The target was pullulanase from Salinimonas, possibly one domain of it: MAGCSSSSVVNQLPGMNSSPSIEFSKLYLRGVFNWWEASAPYRLNEGDEGWYTDIELIADGQPYDFKVSDKVWTPAQTCGAKYQGQHVVALDTVFLVCGSDAQNLQFTPTTTDTYRFTFASASGNEIRLTITRTPD
The starting binder was a 91-residue minibinder: SDARKRRLQSLAFRFDRRFQRAVREGASARVKEELMEEFIEEVRGFDPGIAEEVEDFFREVKRRYRLDDPDDLEAILEEFKDFMRRVLRRQ

Predicted structure:
Amino acid sequence: MAGCSSSSVVNQLPGMNSSPSIEFSKLYLRGVFNWWEASAPYRLNEGDEGWYTDIELIADGQPYDFKVSDKVWTPAQTCGAKYQGQHVVALDTVFLVCGSDAQNLQFTPTTTDTYRFTFASASGNEIRLTITRTPD
Amino acid sequence: SDARKRRLQSLAFRFDRRFQRAVREGASARVKEELMEEFIEEVRGFDPGIAEEVEDFFREVKRRYRLDDPDDLEAILEEFKDFMRRVLRRQ
């Protein structure tokens, strides 16, 4: 415990949270773009900046509603907006709440492109999200 | 592969979103049929065999449902989702 981390990150392994403990390796990006399913292409992958998945989105002026969660919508493993319809702006870091009160997030892409959704741990029952554009 | 599944999912979602918009805006049956035709062609560029399955699917739903009835349109969208889920699982 120990704030710190110290360690190593000893106990500083990715995903080591005090409460709740988020199991990023079991999470999926779920939203209108995949009918809210937990499917293999949308499972989070471990990377240098956090756990991510890439998704093509169409810029047609309408937002995409989404959350991140495991296959069975376990409340403690379901993270989303602190209030309904919270918009995420690309490149900004947004803090998500994990629990039964998590609400839908919204993202409205400005260009039709591939976007990377990257999630990482934070303190308490929160995680952080950044959306970046990754054009091929 | 995951890249293939993502591409097909993206095409399916594009149709779903455009069709829902057409329903909300009260578009004609012809406009809705044009969306179906466009999706078929997008899928044909991806995989002609899947496009044939999509053509058969749309032919069957058009035989069973009216394109000017809101309840039927909702049923078409639910069946489309289920159909594409089955196709995606095979990829």
Every structure and every binding outcome described here was computed from modelled complexes of target and binder; none was measured.

The first variant carried one edit on the binder's first helix, phenylalanine 13 to glutamate. Predicted affinity decreased by a large margin. In the parent, which was the starting design, Phe13 lay against the target's Val32, Phe33 and Tyr64. The variant's complex could not be modelled reliably, so the new contacts are unknown. A likely reason is that glutamate put a negative charge where an aromatic ring had been resting on mostly hydrophobic neighbors. The parent stayed the starting design.

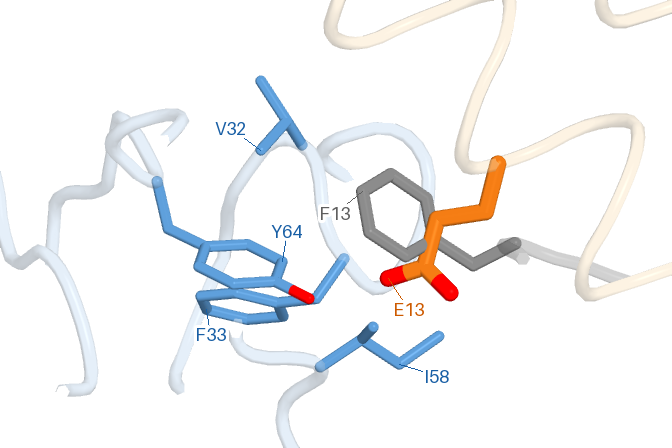
Phenylalanine 13 (gray) to glutamate (orange), with the target's Val32, Phe33, Ile58 and Tyr64 in blue. Dashes in these pictures mark polar contacts in a single prediction; the description keeps to bonds found in a majority of the models.

The next variant combined aspartate 2 to serine, arginine 7 to glycine, arginine 17 to asparagine and arginine 85 to phenylalanine. It came out far behind the parent in the prediction, again without a dependable model. Three of the four edits removed an arginine that formed a salt bridge: Arg7 with the target's Glu56, Arg17 with Asp60, and Arg85, on the binder's fourth helix, with Glu37. Arg17 also hydrogen-bonded to the backbone of Gln62. Asp2 had only slight contact with Ala40 and Pro41. Losing three positive charges opposite three acidic residues probably hurt, but the result can't be divided among the edits. None was kept.

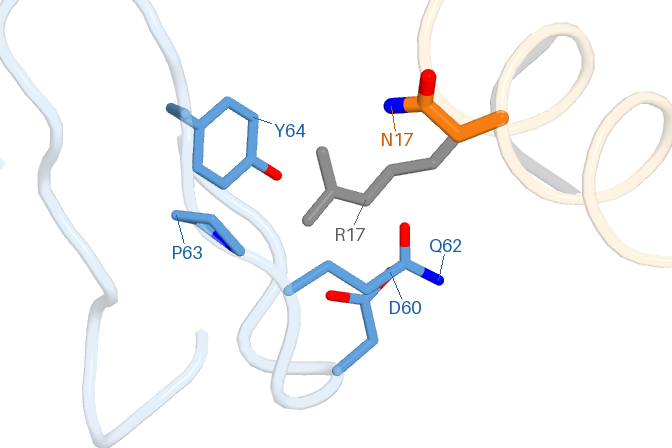
Arginine 17 to asparagine, laid onto the earlier design's pose, near the target's Asp60, Gln62, Pro63 and Tyr64.

Aspartate 16 to glycine was tested alone on the same parent. Computed binding went down sharply. Asp16, on the first helix, had hydrogen-bonded to the target's Trp35, and glycine has no side chain with which to do so. Glycine also tends to loosen a helix, so the loss may reflect the missing hydrogen bond, a less stable helix, or both. With no trustworthy pose for the variant, the contacts couldn't settle it. Asp16 remained.

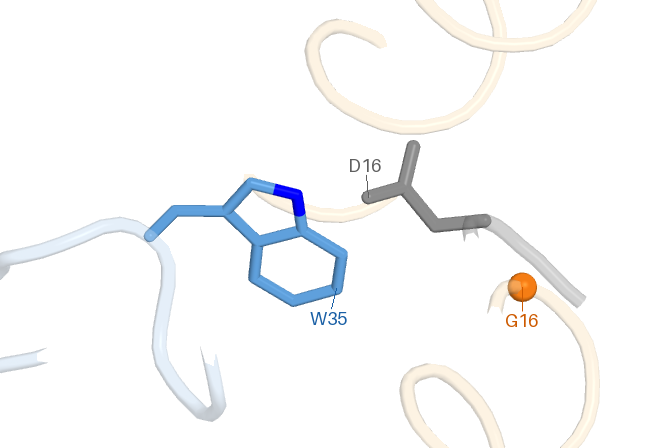
Aspartate 16 to glycine, beside the target's Trp35.

Another variant joined lysine 5 to glutamate, arginine 6 to proline and arginine 24 to alanine. It was a much poorer predicted binder than the parent, and its placement on the target was uncertain. Lys5 had rested on the target's Pro41, Arg6 had lightly touched Pro41, Tyr42 and Asp54, and Arg24 had grazed Gln62. These were modest contacts, so their loss alone seems a thin explanation. Proline within a helix usually disrupts it, which makes that edit a suspect, though no variant isolated it. The parent was unchanged.

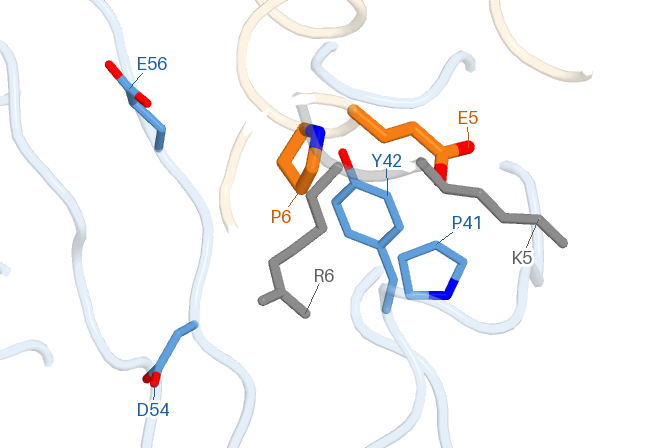
Lysine 5 to glutamate and arginine 6 to proline, near the target's Pro41, Tyr42, Asp54 and Glu56.

Arginine 17 to lysine came next, as a single edit. Despite being a conservative swap, it brought a large drop in predicted affinity. In the parent, Arg17 formed a salt bridge with the target's Asp60, hydrogen-bonded to the backbone of Gln62, and lay against Gln62 and Tyr64. Lysine keeps the positive charge but has fewer hydrogen-bonding groups, so charge alone was apparently not enough here. No reliable pose was available to show which contacts lysine kept. Arg17 stayed.

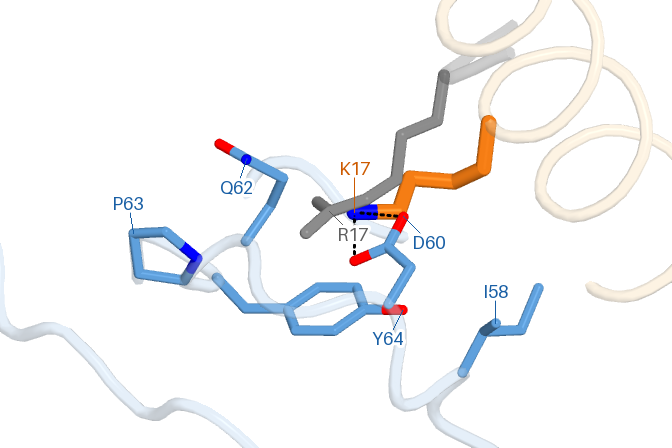
Arginine 17 to lysine, with the target's Ile58, Asp60, Gln62, Pro63 and Tyr64.

A triple variant then paired arginine 7 to proline with arginine 17 to phenylalanine and arginine 85 to threonine. It fell far behind the parent in the prediction, and the model of the complex was not dependable. The same three salt bridges were at stake as before, to the target's Glu56, Asp60 and Glu37, and none of the replacements carries a charge. That loss is a plausible cause, with proline's effect on the helix as another. The three contributions could not be separated, and all three arginines were retained.

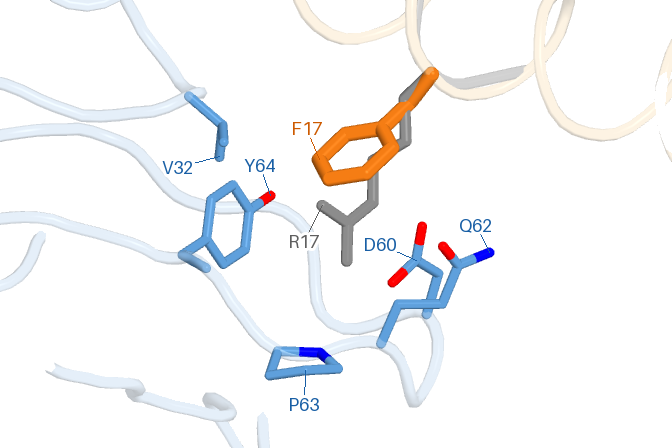
Arginine 17 to phenylalanine, laid onto the earlier design's pose, near the target's Val32, Asp60, Gln62, Pro63 and Tyr64.

Arginine 21 to tyrosine, arginine 85 to threonine and leucine 88 to tyrosine were then tried together. Computed binding was much weaker than the parent's. Arg21 had made only light contact with the target's Asp60 and Gln62, and Leu88, on the fourth helix, had just brushed Trp35. Arg85 had the most to lose, since it both lay against Glu37 and formed a salt bridge with it. Threonine's lack of charge may therefore have mattered most, but the variant gave no secure pose to support that. The parent carried on.

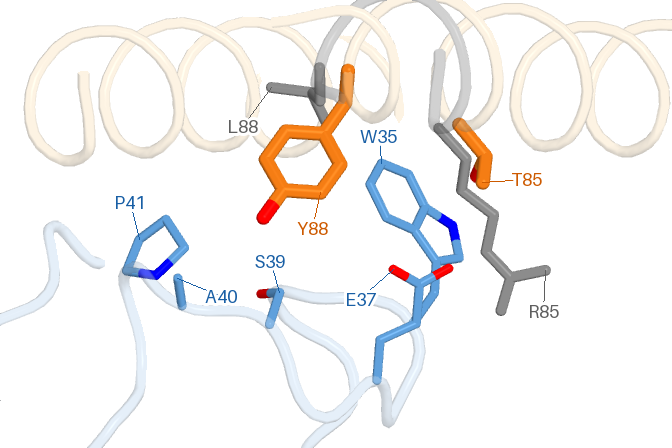
Arginine 85 to threonine and leucine 88 to tyrosine, near the target's Trp35, Glu37, Ser39, Ala40 and Pro41.

The following variant had a single edit on the fourth helix, phenylalanine 80 to leucine. It was a poorer predicted binder, though the drop was smaller than those before it. Phe80 had made only marginal contact with the target's Trp35. Leucine is also hydrophobic but lacks the aromatic ring, which may be what counted. The contacts offer little explanation, as the old one was slight and the new one could not be modelled with confidence. Phe80 was kept.

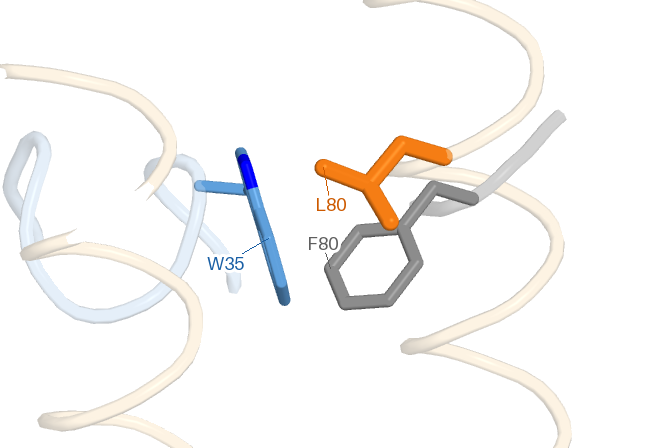
Phenylalanine 80 to leucine, beside the target's Trp35.

Aspartate 2 to isoleucine was also tested alone, near the start of the first helix. Predicted affinity increased clearly. Asp2 had scarcely met the target's Ala40 and Pro41, whereas Ile2 rested firmly against both. An uncharged, greasy side chain probably suits these two nonpolar residues better than an acid does. Elsewhere, Arg17 no longer lay against Gln62, a small cost that did not cancel the gain. Ile2 was carried forward, and this design became the parent.

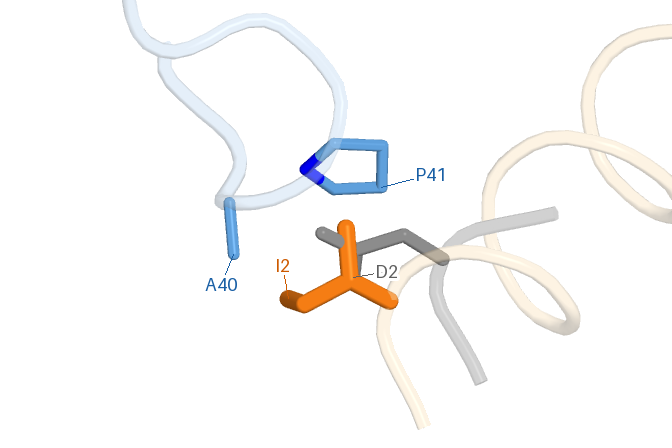
Aspartate 2 to isoleucine, against the target's Ala40 and Pro41.

On that parent, a variant combined arginine 6 to tyrosine, phenylalanine 13 to tyrosine and arginine 85 to lysine. It came out plainly behind in the prediction, this time with contacts that could be read. Tyr6 added Tyr42 to the existing contact with Pro41. Tyr13 kept Phe33 and Tyr64, gained hydrogen bonds to Tyr64 and to the backbone of Glu56, and lost Val32. Lys85 held on to Trp35 and the salt bridge with Glu37. Arg17 even gained contacts with Ile58 and Tyr64. The notable loss was Arg7's salt bridge with Glu56, which may account for part of the decrease, though the contacts as a whole do not clearly explain it. The parent stood.

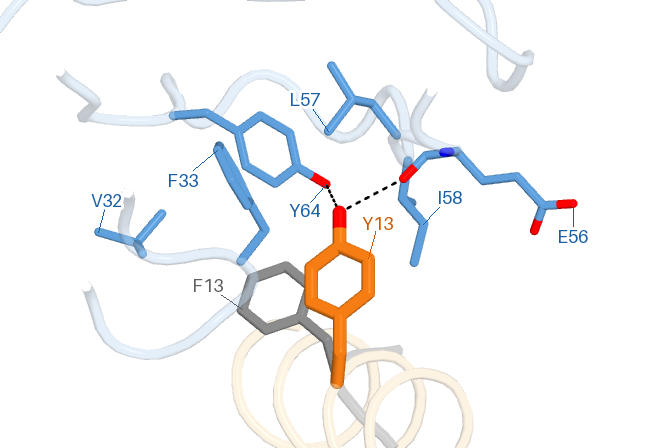
Phenylalanine 13 to tyrosine, near the target's Val32, Phe33, Glu56, Leu57, Ile58 and Tyr64.

Isoleucine 2 to valine, phenylalanine 13 to leucine and aspartate 16 to asparagine made up the next variant. Its computed binding was far below the parent's. The first two edits swapped one hydrophobic side chain for a smaller one, at the sites facing Ala40 and Pro41 and facing Val32, Phe33 and Tyr64. The third removed a negative charge beside Trp35. Reduced hydrophobic contact is one possible cause, but without a reliable pose the blame could not be assigned. All three edits were dropped.

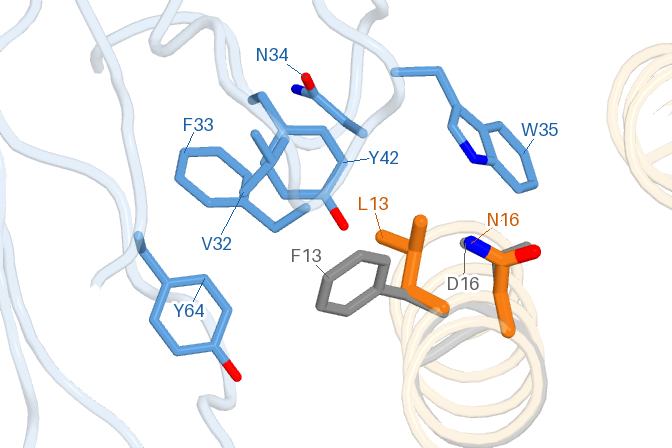
Phenylalanine 13 to leucine and aspartate 16 to asparagine, laid onto the earlier design's pose, near the target's Val32, Phe33, Asn34, Trp35, Tyr42 and Tyr64.

Glutamine 9 to methionine, serine 10 to threonine and phenylalanine 13 to valine followed, all on the first helix. This variant was a far better predicted binder than the parent. Met9 covered the same target residues as Gln9 had: Asn34, Trp35 and Tyr42. Thr10 lay against Glu56, where Ser10 had hydrogen-bonded to it. Val13 gave up Val32 and Tyr64 but kept Phe33 and reached Trp35, which Ala12 now touched as well. Greater hydrophobic contact around Trp35 is a reasonable explanation, although the edits were never tested apart. All three were carried into the new parent.

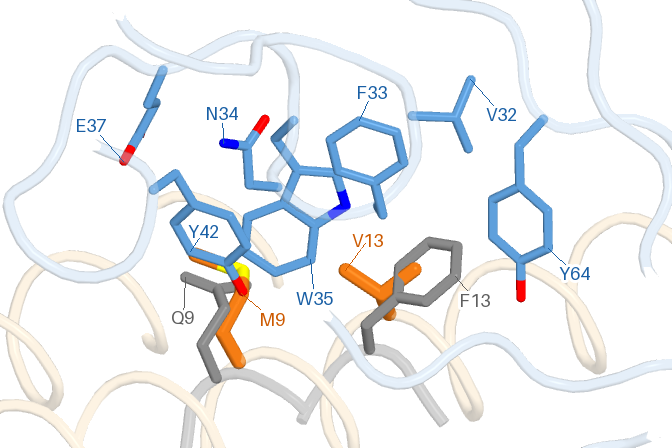
Glutamine 9 to methionine and phenylalanine 13 to valine, near the target's Val32, Phe33, Asn34, Trp35, Glu37, Tyr42 and Tyr64.

The new parent was then given four edits: methionine 9 to serine, threonine 10 to lysine, arginine 17 to methionine and arginine 24 to threonine. Predicted affinity decreased heavily. Serine is too small to replace methionine's reach over Asn34, Trp35 and Tyr42, and methionine cannot form Arg17's salt bridge with Asp60. Arg24 had also hydrogen-bonded to Gln62, and Thr10 had rested on Glu56. Any of these losses could have contributed, and no confident model was available to rank them. The parent was left intact.

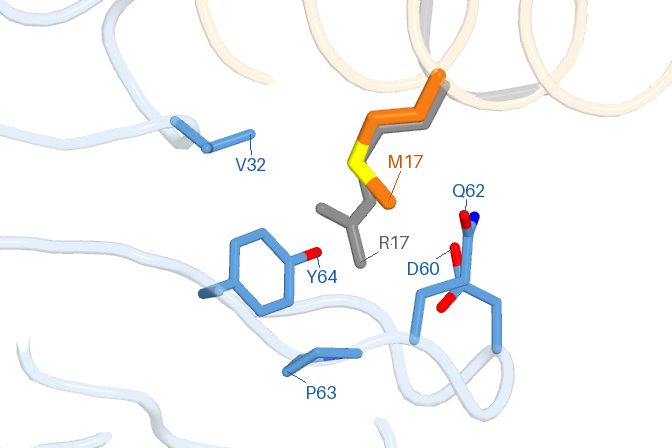
Arginine 17 to methionine, laid onto the earlier design's pose, near the target's Val32, Asp60, Gln62, Pro63 and Tyr64.

A further variant brought together arginine 17 to leucine, arginine 21 to phenylalanine and phenylalanine 80 to methionine. It was a much poorer predicted binder. Arg17 and Arg21 worked side by side in the parent, the first bound to Asp60 and the backbone of Gln62, the second to the backbone of Asp60 while lying against Gln62. Replacing both with hydrophobic residues probably left this polar stretch of the target unsatisfied. Phe80, which rested on Trp35, was lost too, and its share is unknown because the pose was unreliable. Nothing was carried over.

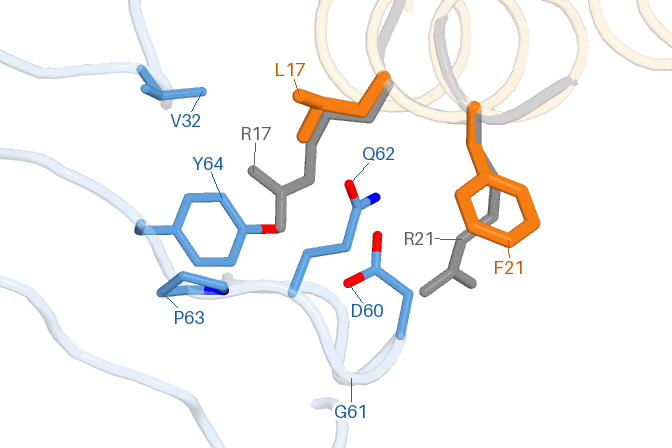
Arginine 17 to leucine and arginine 21 to phenylalanine, laid onto the earlier design's pose, near the target's Val32, Asp60, Gly61, Gln62, Pro63 and Tyr64.

Arginine 6 to histidine, valine 13 to phenylalanine and aspartate 16 to asparagine were then combined, the second restoring the starting residue. The variant ranked far behind the parent in the prediction. Arg6 had only light contacts with Pro41, Tyr42 and Asp54, while Val13 lay on Phe33 and Trp35 and Asp16 hydrogen-bonded to Trp35. Asparagine is polar but uncharged, so the lost negative charge may have weakened that last interaction. The model was too uncertain to confirm it. The parent kept Arg6, Val13 and Asp16.

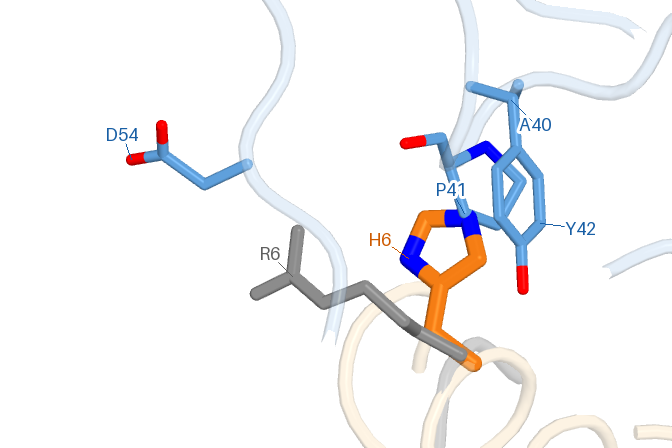
Arginine 6 to histidine, laid onto the earlier design's pose, near the target's Ala40, Pro41, Tyr42 and Asp54.

Four gentle edits came next: lysine 5 to glutamine, arginine 6 to lysine, arginine 7 to lysine and lysine 81 to arginine. Computed binding went up clearly. Gln5 stayed on Pro41, Lys7 preserved the salt bridge with Glu56, and Arg81, on the fourth helix, still lay against Trp35. The visible change was at Lys6, which hydrogen-bonded to the backbone of Pro41 and Asp54 where Arg6 had only touched the area. Those added hydrogen bonds may have helped, though the edits were not separated. Arg85 also gained contact with Trp35, while Met9 let go of Tyr42. All four edits entered the new parent.

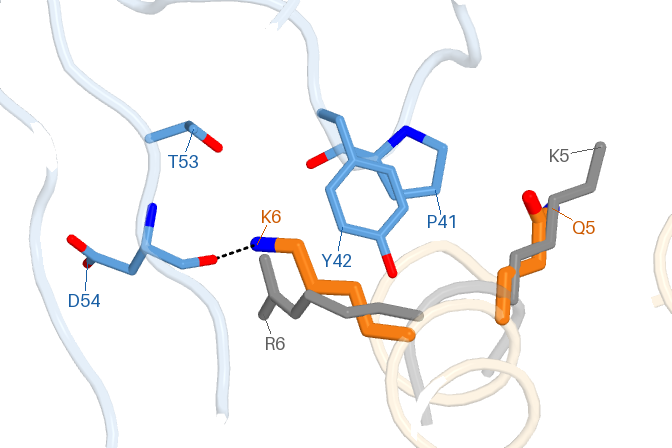
Lysine 5 to glutamine and arginine 6 to lysine, near the target's Pro41, Tyr42, Thr53 and Asp54.

Methionine 9 to serine, arginine 17 to tyrosine and methionine 84 to valine formed another variant. Predicted affinity dropped a long way, and here the contacts were legible. Ser9 hydrogen-bonded to the backbone of Phe33 but lost Asn34 and Trp35. Tyr17 merely lay against Gln62, without the salt bridge to Asp60, the hydrogen bonds to the backbone of Gln62 and Pro63, or the contact with Tyr64. Val84 still met Trp35. Arg21 and Arg24 also lost their contacts with Gln62, and Ile2 lost Ala40; Lys6 gained a hydrogen bond to Thr53. Tyrosine's lack of positive charge is a probable contributor. The parent was retained.

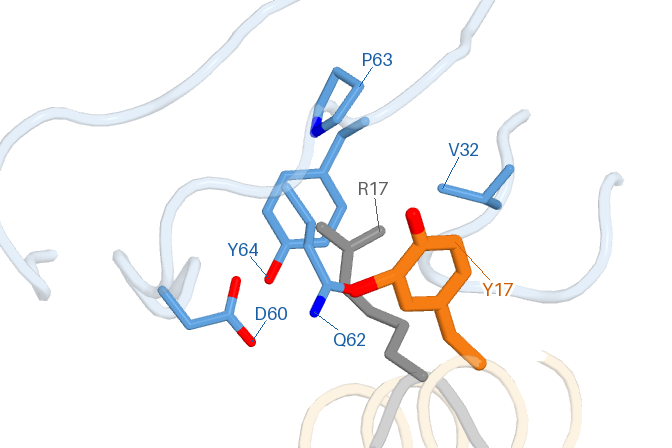
Arginine 17 to tyrosine, near the target's Val32, Asp60, Gln62, Pro63 and Tyr64.

The last variant contained arginine 24 to leucine, arginine 81 to valine and arginine 85 to tryptophan. It was a poorer predicted binder by a plain margin. Leu24 had no lasting contact in place of Arg24's hydrogen bond to Gln62, and Val81 still rested on Trp35. Trp85 touched Trp35, Glu37 and Ser39, but the salt bridge with Glu37 was gone. More surface contact apparently did not make up for the lost polar and charged interactions. Arg17 gained contact with Gln62, while Arg21 lost its hydrogen bond to the backbone of Asp60. None of the three edits was kept.

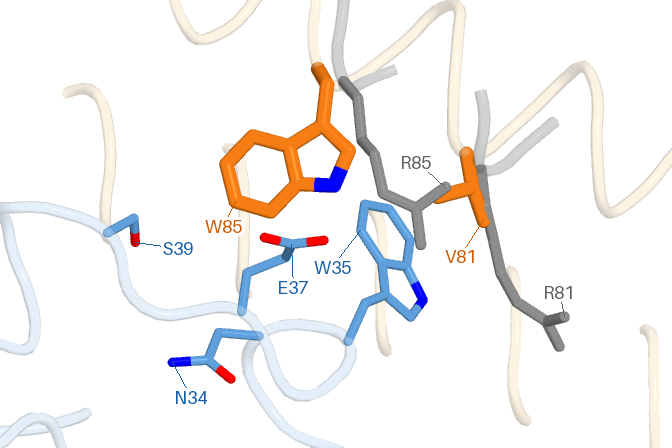
Arginine 81 to valine and arginine 85 to tryptophan, near the target's Asn34, Trp35, Glu37 and Ser39.

The best design overall was therefore the parent of that last variant, predicted to bind far better than the starting design. It carried Ile2, Gln5, Lys6, Lys7, Met9, Thr10, Val13 and Arg81: SIARQKKLMTLAVRFDRRFQRAVREGASARVKEELMEEFIEEVRGFDPGIAEEVEDFFREVKRRYRLDDPDDLEAILEEFRDFMRRVLRRQ

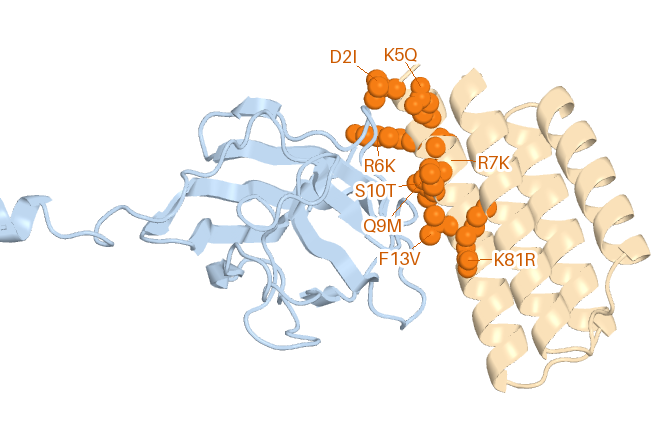
The whole final complex, with the target in pale blue, the binder in pale orange and the side chains that differ from the start as orange spheres.

For this target, the predictions favored a binder whose first helix combined hydrophobic and positively charged side chains, with the fourth helix supporting it around Trp35. Position 17 gave the firmest lesson: it wants arginine, facing Asp60, Gln62, Pro63 and Tyr64. Lysine failed there in the prediction on its own, and every other replacement sat in a losing combination. Position 16 favored aspartate beside Trp35; glycine alone was costly, and asparagine appeared only in losing groups. Position 2 favored isoleucine against Ala40 and Pro41, a gain seen in isolation.

Position 13 should avoid glutamate. Valine did well there alongside Met9 and Thr10, but its own share is unknown. Methionine at position 9 suited the Asn34 and Trp35 surface, and serine there appeared only in losing combinations. Position 7 favored a positive charge opposite Glu56, from either arginine or lysine. Lysine 6 looked useful near Pro41 and Asp54, with the same uncertainty about credit.

On the fourth helix, phenylalanine 80 was preferred to leucine, and arginine 85 was the safest choice opposite Glu37, although its replacements were tested only in groups. Arg21 and Arg24 are also worth keeping near Asp60 and Gln62, on similarly shared evidence. What to avoid, above all, is trading the arginines that face acidic residues for neutral side chains, or placing proline or glycine within the first helix.